# A nanobody against an HMA domain-containing protein from Synergistales

Target, the HMA domain-containing protein: MPETGKKGGKAIMPLLVFSVPDMSCQHCVKRIREALSRAGVEADVSLETKTITTSANDPELIVRILDDAGYDALRQ

Starting nanobody, numbered sequentially like the target: QVQLQESGGGLVQAGGSLRLSCVASGRISSNNAFVWFRQAPGKERKFVAAIQLGSIVYAESVKGRFTISRDNAKNTVHLQMNSLKPEDTAVYYCHSPHFSLGLSYWGKGTQVTVSS

Folding the sequences together gives this model.
């Protein structure tokens, strides 16, 4: 990915928020965090809101990672 | 240790405006995201808006009516809420995750009530 100049600051990947309705317990949170970690994705996984928040260029990759772990992710 | 405090809630007529603030006490990274959620009575918390550096995301139901902004010098995030509707009635919560560190912070919420 080519680095370009800043637009009002240091360049950063787009902020993404996903709803994960099937995230129902702390075991779900652990599985989701592990799946994201194995793919090198740093993210906030919140059971309280059933959401994932991350900075990434490829929202479809996030959806695929969650699907492979057994969870639907809906981009907001 | 960081604490978040929301303010600016209140009672407003439909079509009115409110400006919410979320102030972080202590040092918070410029890379932390700030996320507004809201929770209507008997419902789950729902995403409203998020900001990280120059990137902003809005829930579809608030696009064009709400504006999120951040003042890093004051450790403060604002949510300008215009054209308010009764369905915007909720407790609004501020949340600040740091993706790399796994640390996140929550405020205690501020009530917004929009009367028809």
């Amino acid at each position: 990915m080519p680095e370009t100049g800043k637009k009002g600051g240091k360049a950063i990947m787009p902020l993404l928020v996903f709803s994960v309705p099937d995230m129902s317990c702390q075991h779900c949170v652990k599985r989701i965090r592990e799946a994201l970690s194995r793919a090198g994705v740093e993210a906030d996984v919140s059971l309280e809101t059933k959401t994932i928040t991350t900075s990434a260029n490829d929202p479809e990759l996030i959806v695929r990672i969650l699907d492979d772990a057994g969870y639907d992710a809906l981009r907001q | 240790q960081v604490q978040l405090q929301e303010s600016g809630g209140g009672l407003v007529q439909a079509g009115g405006s409110l400006r919410l603030s979320c102030v972080a006490s202590g040092r918070i990274s410029s890379n932390n995201a700030f996320v507004w959620f809201r929770q209507a009575p008997g419902k789950e918390r729902k995403f409203v808006a998020a900001i990280q550096l120059g990137s902003i995301v809005y829930a579809e139901s608030v696009k064009g009516r709400f504006t999120i902004s951040r003042d890093n010098a004051k450790n403060t995030v604002h949510l300008q809420m215009n054209s308010l509707k009764p369905e915007d009635t909720a407790v609004y919560y501020c949340h600040s995750p740091h993706f790399s560190l796994g640390l996140s912070y929550w405020g205690k919420g501020t009530q917004v009530t929009v009367s028809s």

All structures and binding outcomes here were predicted from models of the complex, and none was measured.

## CDR3 and CDR2 around target Leu15

Replacing Phe99 with Val in the binder's CDR3 gave a mutant predicted to bind far worse than the starting design. The phenyl ring had rested against target Leu15, the Glu42–Ala43–Asp44 stretch and the strand residues Thr53, Thr54 and Ser55. With valine, the binder found no reliable placement. Valine is hydrophobic too, but probably too short to cover that patch. The starting design remained the running best.

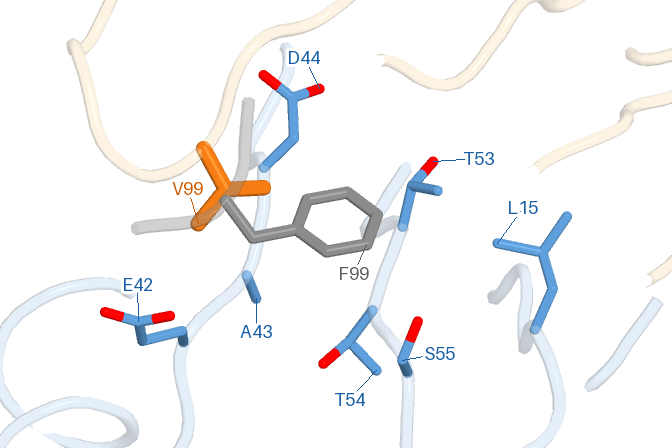
Phe99 to Val beside target Leu15, Glu42 to Asp44 and Thr53 to Ser55, with the old side chain in gray, the new one in orange and target residues in blue. These views use one predicted model apiece and draw its polar contacts as dashes; the text counts only contacts that most of the models share.

A double mutant in CDR2, Ala50 to Asp and Val57 to Ala, was also predicted to bind far worse. Ala50 had grazed target Leu15 and Val17, while Val57 had leaned on Leu15. The mutant gave no trustworthy model of the complex. Either a charge beside these hydrophobic residues or the loss of packing on Leu15 could have been responsible.

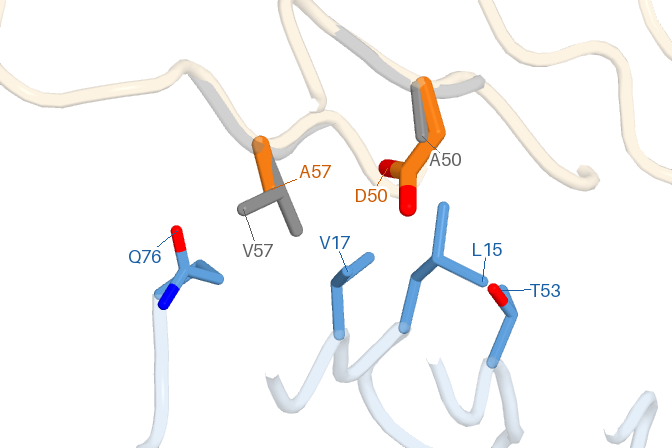
Ala50 to Asp and Val57 to Ala, overlaid on the earlier design's pose, with target Leu15, Val17, Thr53 and Gln76.

Asn31 to Asp in CDR1, together with Ser55 to Glu in CDR2, was predicted to bind better. Binder position 31 had no lasting contact with the target in either form. Ser55 had touched target Leu15 and hydrogen-bonded to its backbone, whereas Glu55 lay against the loop residues Ile12 and Pro14. The longer side chain may have offered useful packing through its methylene groups, but neither replacement can be credited alone. Both were carried forward in the new running best.

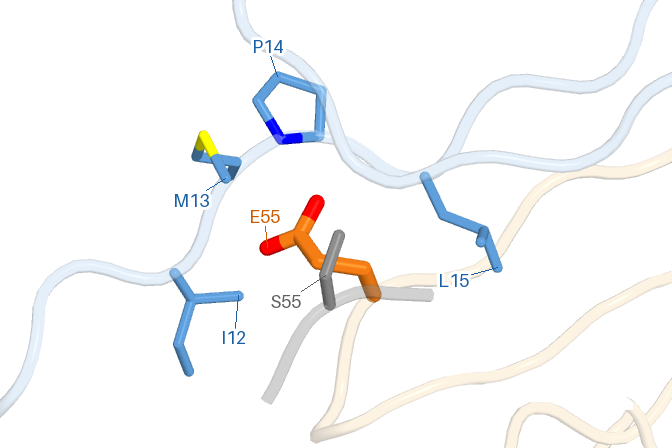
Ser55 to Glu beside target Ile12, Met13, Pro14 and Leu15.

## CDR1 and the base of CDR2

With Val35 to Glu in CDR1, the binder was predicted to bind far worse than the running best. Valine had only brushed target Thr53, and the glutamate mutant could not be placed with confidence. So light a contact was probably a minor loss. More likely, a larger, charged side chain was hard to accommodate where the two surfaces approached each other.

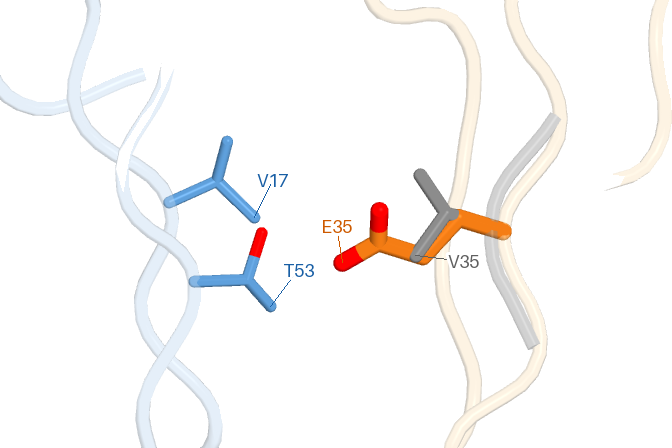
Val35 to Glu, overlaid on the earlier design's pose, with target Val17 and Thr53.

Ile51 to Gly in CDR2 was predicted to bind worse. Both residues made only marginal contact with target Leu15, but the interface shifted elsewhere: binder Leu53 gained packing on target Ile12, and framework Phe37 lost its contact with target Thr51. This position usually points into a nanobody's core, so removing the side chain may have loosened the support for CDR2.

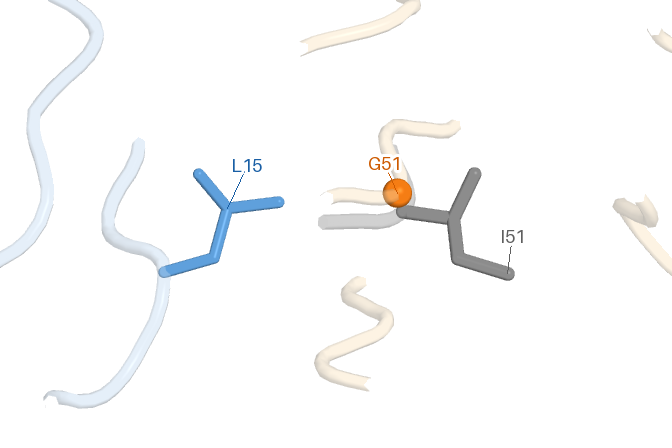
Ile51 to Gly beside target Leu15.

The mutant combining Ile51 to Trp with Gln52 to Met, both in CDR2, was predicted to bind far worse. Gln52 had sat against target Leu15, which Ile51 only skimmed, and no dependable arrangement emerged after the change. A bulky tryptophan could have distorted the base of the loop, although the methionine's share of the effect is unknown.

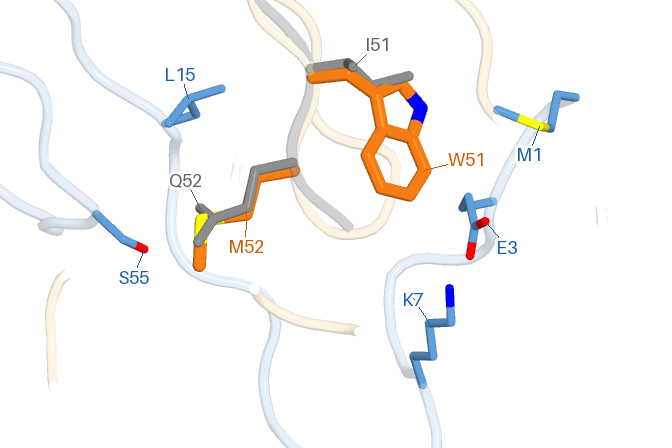
Ile51 to Trp and Gln52 to Met, with target Met1, Glu3, Lys7, Leu15 and Ser55.

Changing Asp31 to Leu in CDR1 produced a mutant predicted to bind far worse. The aspartate had no persistent target contact, yet with leucine the modelled complex became uncertain. The contacts did not explain this result, and an effect on the shape of CDR1 is only a possibility. The running best kept Asp31.

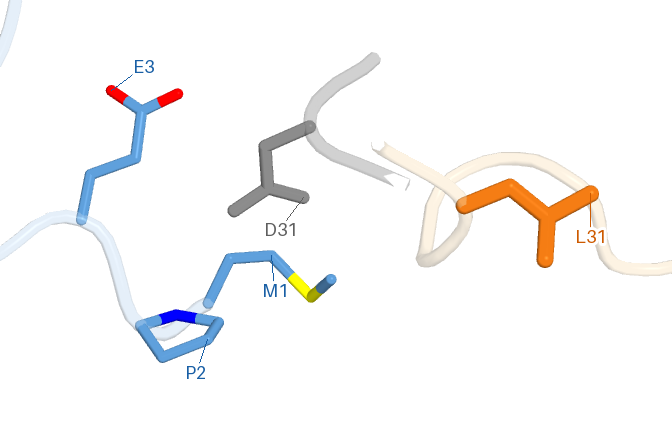
Asp31 to Leu, overlaid on the earlier design's pose, with target Met1, Pro2 and Glu3.

## The loops facing target Ile12 and Glu42 to Asp44

Phe99 to Tyr and Ser100 to Thr, made together in CDR3, gave a mutant predicted to bind far worse. Phe99 had covered its broad patch and Ser100 had hydrogen-bonded to target Glu42, but the mutant had no convincing bound position. The replacements added just a hydroxyl and a methyl group, respectively. Either might have crowded a closely fitted loop, and their effects could not be separated.

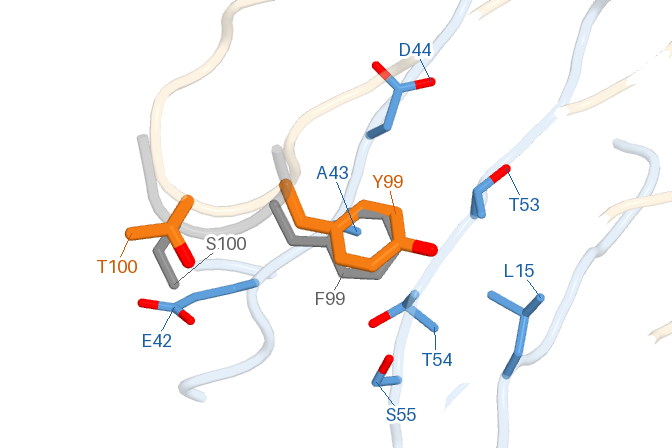
Phe99 to Tyr and Ser100 to Thr, with target Leu15, Glu42 to Asp44 and Thr53 to Ser55.

The CDR2 mutant Leu53 to His was predicted to bind better. In this comparison, leucine and histidine each made only glancing contact with target Ile12, so the contacts offered no clear reason. A more polar ring may have suited a partly exposed position at the rim of the interface. His53 joined Asp31 and Glu55 in the running best.

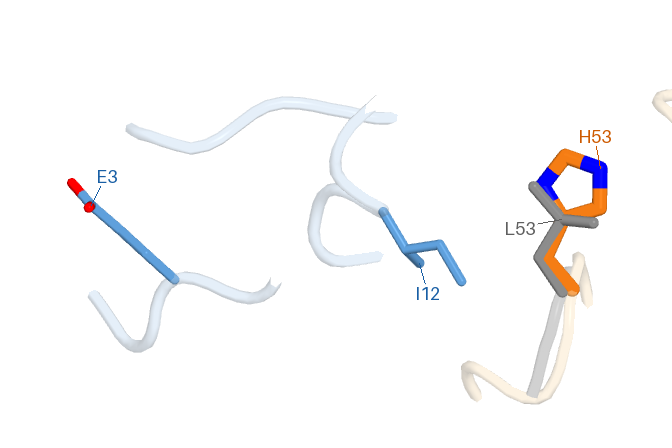
Leu53 to His with target Glu3 and Ile12.

Phe99 to Leu in CDR3 left the binder predicted to bind worse. Leucine stayed against target Thr53 and Thr54, and its backbone formed a hydrogen bond with the backbone of Ala43. However, it gave up the ring's packing on Leu15, Glu42, Ala43, Asp44 and Ser55. The new hydrogen bond apparently did not repay the loss of a wide, flat surface, and Phe99 stayed.

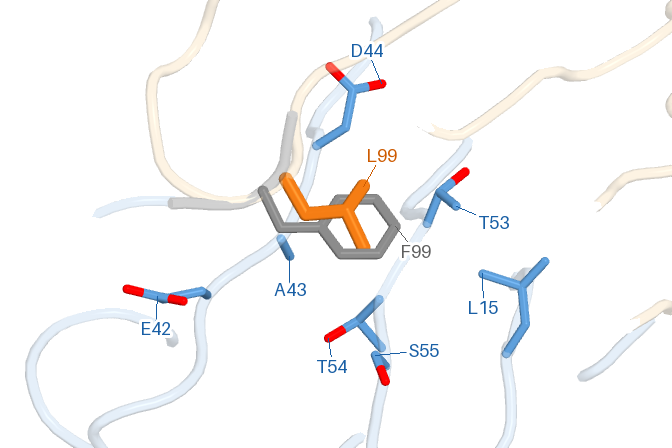
Phe99 to Leu with target Leu15, Glu42 to Asp44 and Thr53 to Ser55.

For His95 to Lys in CDR3, the mutant was predicted to bind about as well as the running best. Histidine had made slight contact with target Asp44, and lysine formed a salt bridge with it. The charges were complementary, but the cost of stripping water from them and restraining a flexible side chain may have cancelled the benefit. His95 was retained.

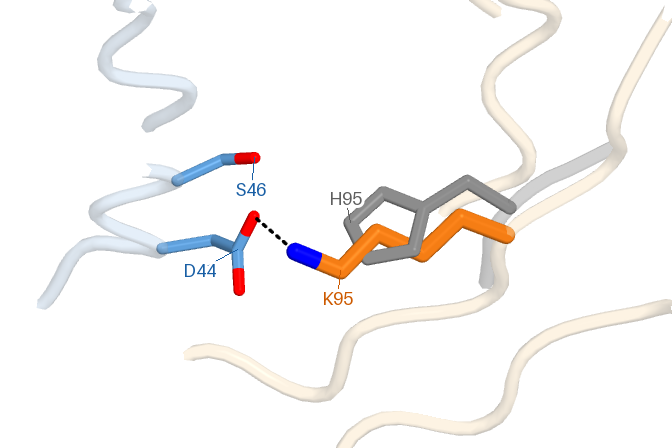
His95 to Lys with target Asp44 and Ser46.

Ile51 to Pro in CDR2, paired with Phe99 to Tyr in CDR3, was predicted to bind far worse. Ile51 had scarcely reached target Leu15 while Phe99 had made extensive contact, and the mutant settled into no reliable pose. Proline could have disrupted the strand leading into CDR2, and the tyrosine hydroxyl may have fitted poorly. Both tyrosine mutants carried another replacement, so tyrosine's own effect remained unresolved.

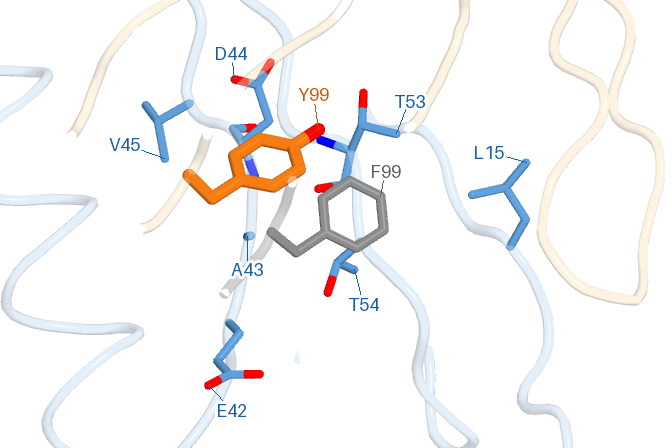
Phe99 to Tyr, overlaid on the earlier design's pose, with target Leu15, Glu42 to Val45, Thr53 and Thr54.

## CDR2 opposite target Leu15 and Val17

The single replacement Ala50 to Leu in CDR2 was predicted to bind far worse. Alanine's methyl group had just reached target Leu15 and Val17, and with leucine the binder's placement became doubtful. Leucine matched these neighbors chemically, which suggests that space was the limit. A light contact did not necessarily mean there was a cavity to fill.

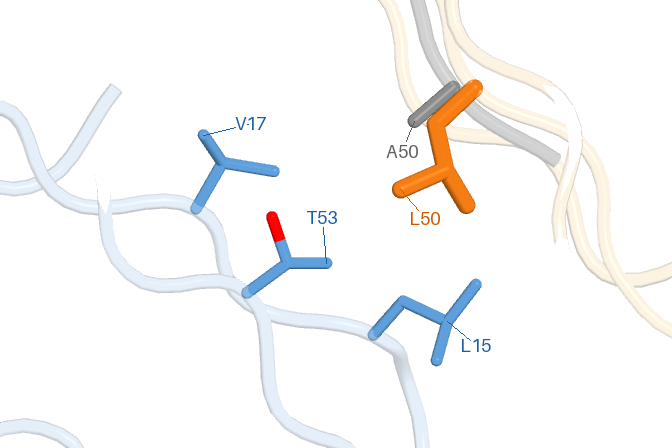
Ala50 to Leu with target Leu15, Val17 and Thr53.

Ala50 to Arg was likewise predicted to bind far worse. It put a long, charged side chain where alanine had lightly met target Leu15 and Val17, and no credible complex resulted. Together with the leucine mutant and the earlier double mutant containing aspartate, this pointed to a need for a small side chain. Ala50 remained in the running best.

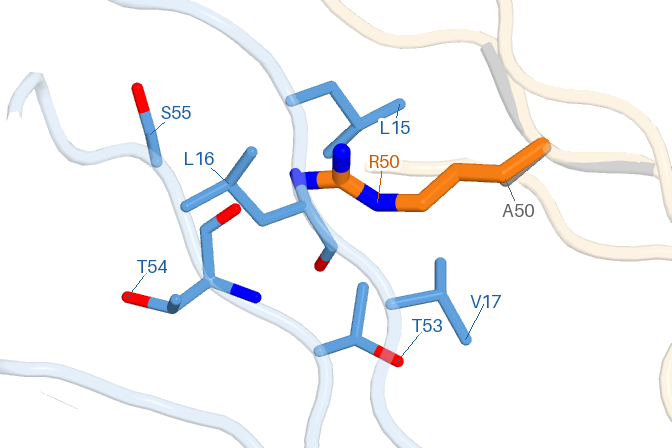
Ala50 to Arg, overlaid on the earlier design's pose, with target Leu15 to Val17 and Thr53 to Ser55.

## CDR3 beside target Glu42

With Ser100 to Asp in CDR3, the binder was predicted to bind far worse. Serine had hydrogen-bonded to target Glu42. Aspartate still pressed against that residue, but brought a negative charge close to its carboxylate. Repulsion in place of a hydrogen bond was the likely cause.

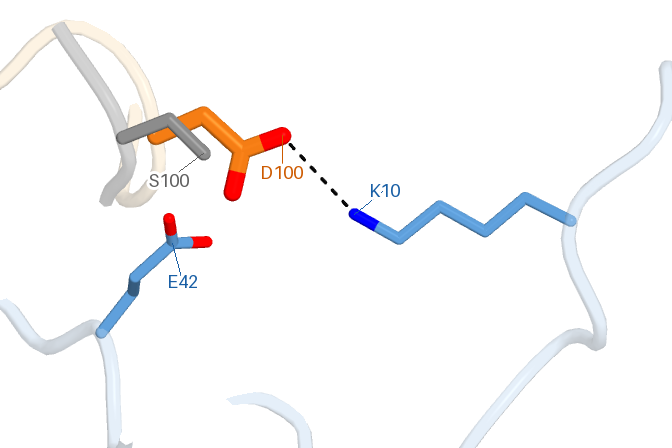
Ser100 to Asp with target Lys10 and Glu42.

Ser100 to Ala yielded a mutant predicted to bind better. The hydrogen bond to target Glu42 disappeared, leaving only a faint contact, so that bond was evidently dispensable. Water may have satisfied the glutamate just as well, while alanine kept the position small and uncharged and may have favored the loop's bound shape. Ala100 was carried into the running best.

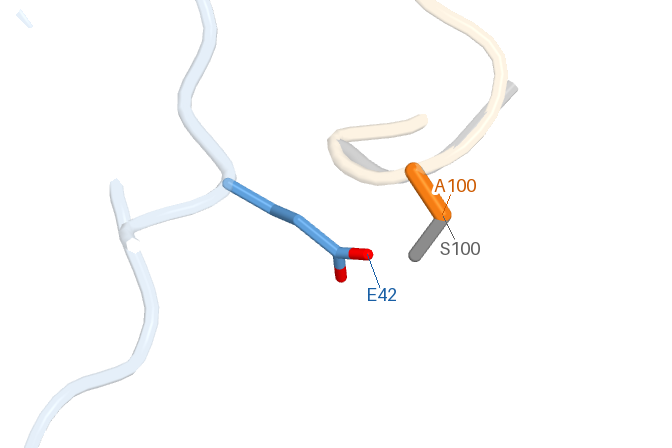
Ser100 to Ala beside target Glu42.

Ala100 to Gly was predicted to bind worse than that new running best. Both residues only grazed target Glu42, so the contacts did not distinguish them. Glycine allows more backbone conformations and may have made CDR3 harder to hold in place next to Phe99. Alanine was kept.

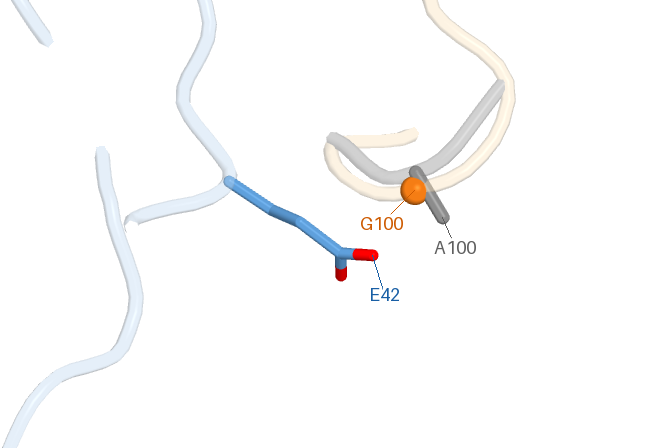
Ala100 to Gly beside target Glu42.

Replacing Phe99 with Ser in CDR3 gave a mutant predicted to bind far worse. The ring that had spanned target Leu15, Glu42 to Asp44 and Thr53 to Ser55 was gone, and the binder no longer docked convincingly. A small polar side chain presumably supplied neither the reach nor the nonpolar surface this patch needed.

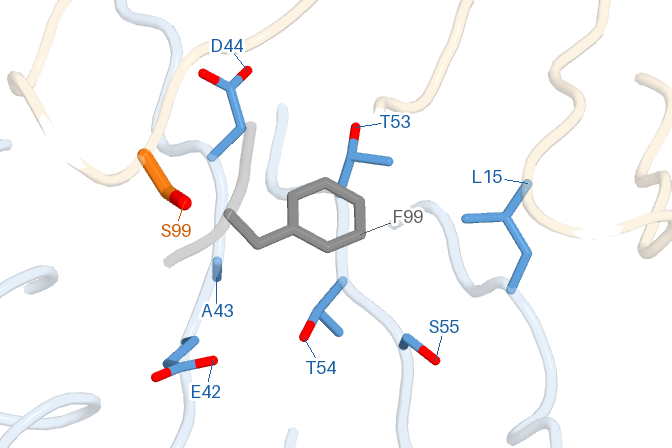
Phe99 to Ser, overlaid on the earlier design's pose, with target Leu15, Glu42 to Asp44 and Thr53 to Ser55.

The Phe99 to Ile mutant was also predicted to bind far worse. Isoleucine kept contact with target Glu42, Ala43, Thr53 and Thr54 but lost Leu15, Asp44 and Ser55. In CDR2, binder Glu55 also lost its packing on target Pro14. Isoleucine and valine both branch next to the backbone, which may explain why they cost more than leucine did. Phe99 was retained.

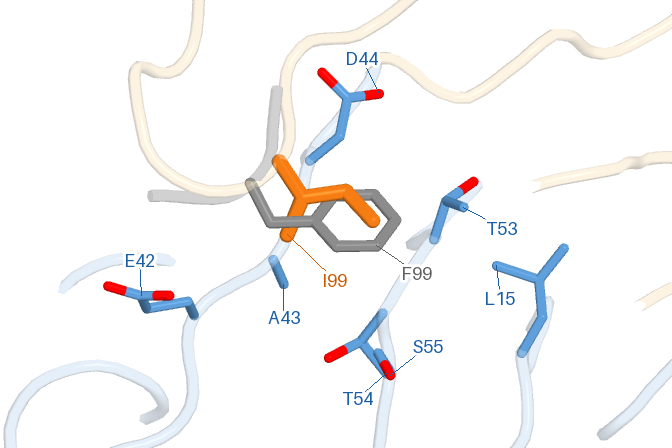
Phe99 to Ile with target Leu15, Glu42 to Asp44 and Thr53 to Ser55.

## The interface as a whole

The best design overall carried Asn31 to Asp, Leu53 to His, Ser55 to Glu and Ser100 to Ala. It was predicted to bind far better than the starting nanobody, with a confidently modelled interface.

Its sequence was: QVQLQESGGGLVQAGGSLRLSCVASGRISSDNAFVWFRQAPGKERKFVAAIQHGEIVYAESVKGRFTISRDNAKNTVHLQMNSLKPEDTAVYYCHSPHFALGLSYWGKGTQVTVSS

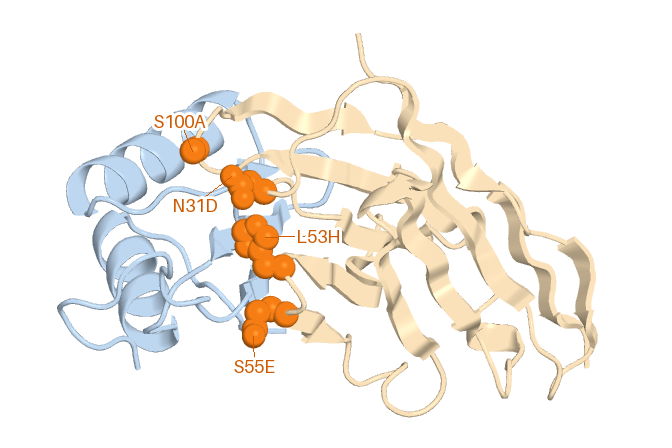
The whole final complex, with the target in pale blue, the binder in pale orange and the side chains that differ from the start as orange spheres.

In CDR3, the predictions favored phenylalanine at position 99, lying across target Leu15, Glu42 to Asp44 and Thr53 to Ser55. No aliphatic or small polar replacement tested could match it. Position 100 did best with alanine, which was small and uncharged without glycine's flexibility. In the final model, binder Pro97 rested on target Asp44 and His95 hydrogen-bonded to it. A lysine salt bridge from position 95 had brought no predicted gain.

In CDR2, the favored arrangement placed Gln52 and Val57 against target Leu15, His53 against Ile12, and Glu55 along Ile12 and Pro14. The framework also contributed: binder Phe37, Arg45 and Trp106 met target Thr49, Phe47 lay against target Val17 and Gln76, and Glu44 formed a salt bridge with target Lys50. These framework positions were never varied, so their preferences remained untested.

The predictions also favored keeping binder residues with little or no direct contact, namely Asp31, Val35, a small Ala50 and a hydrophobic Ile51. They argued against leucine at position 31, glutamate at 35, bulk at 50, glycine at 51 or 100, a negative charge facing target Glu42, and any shrinking of the side chain at position 99.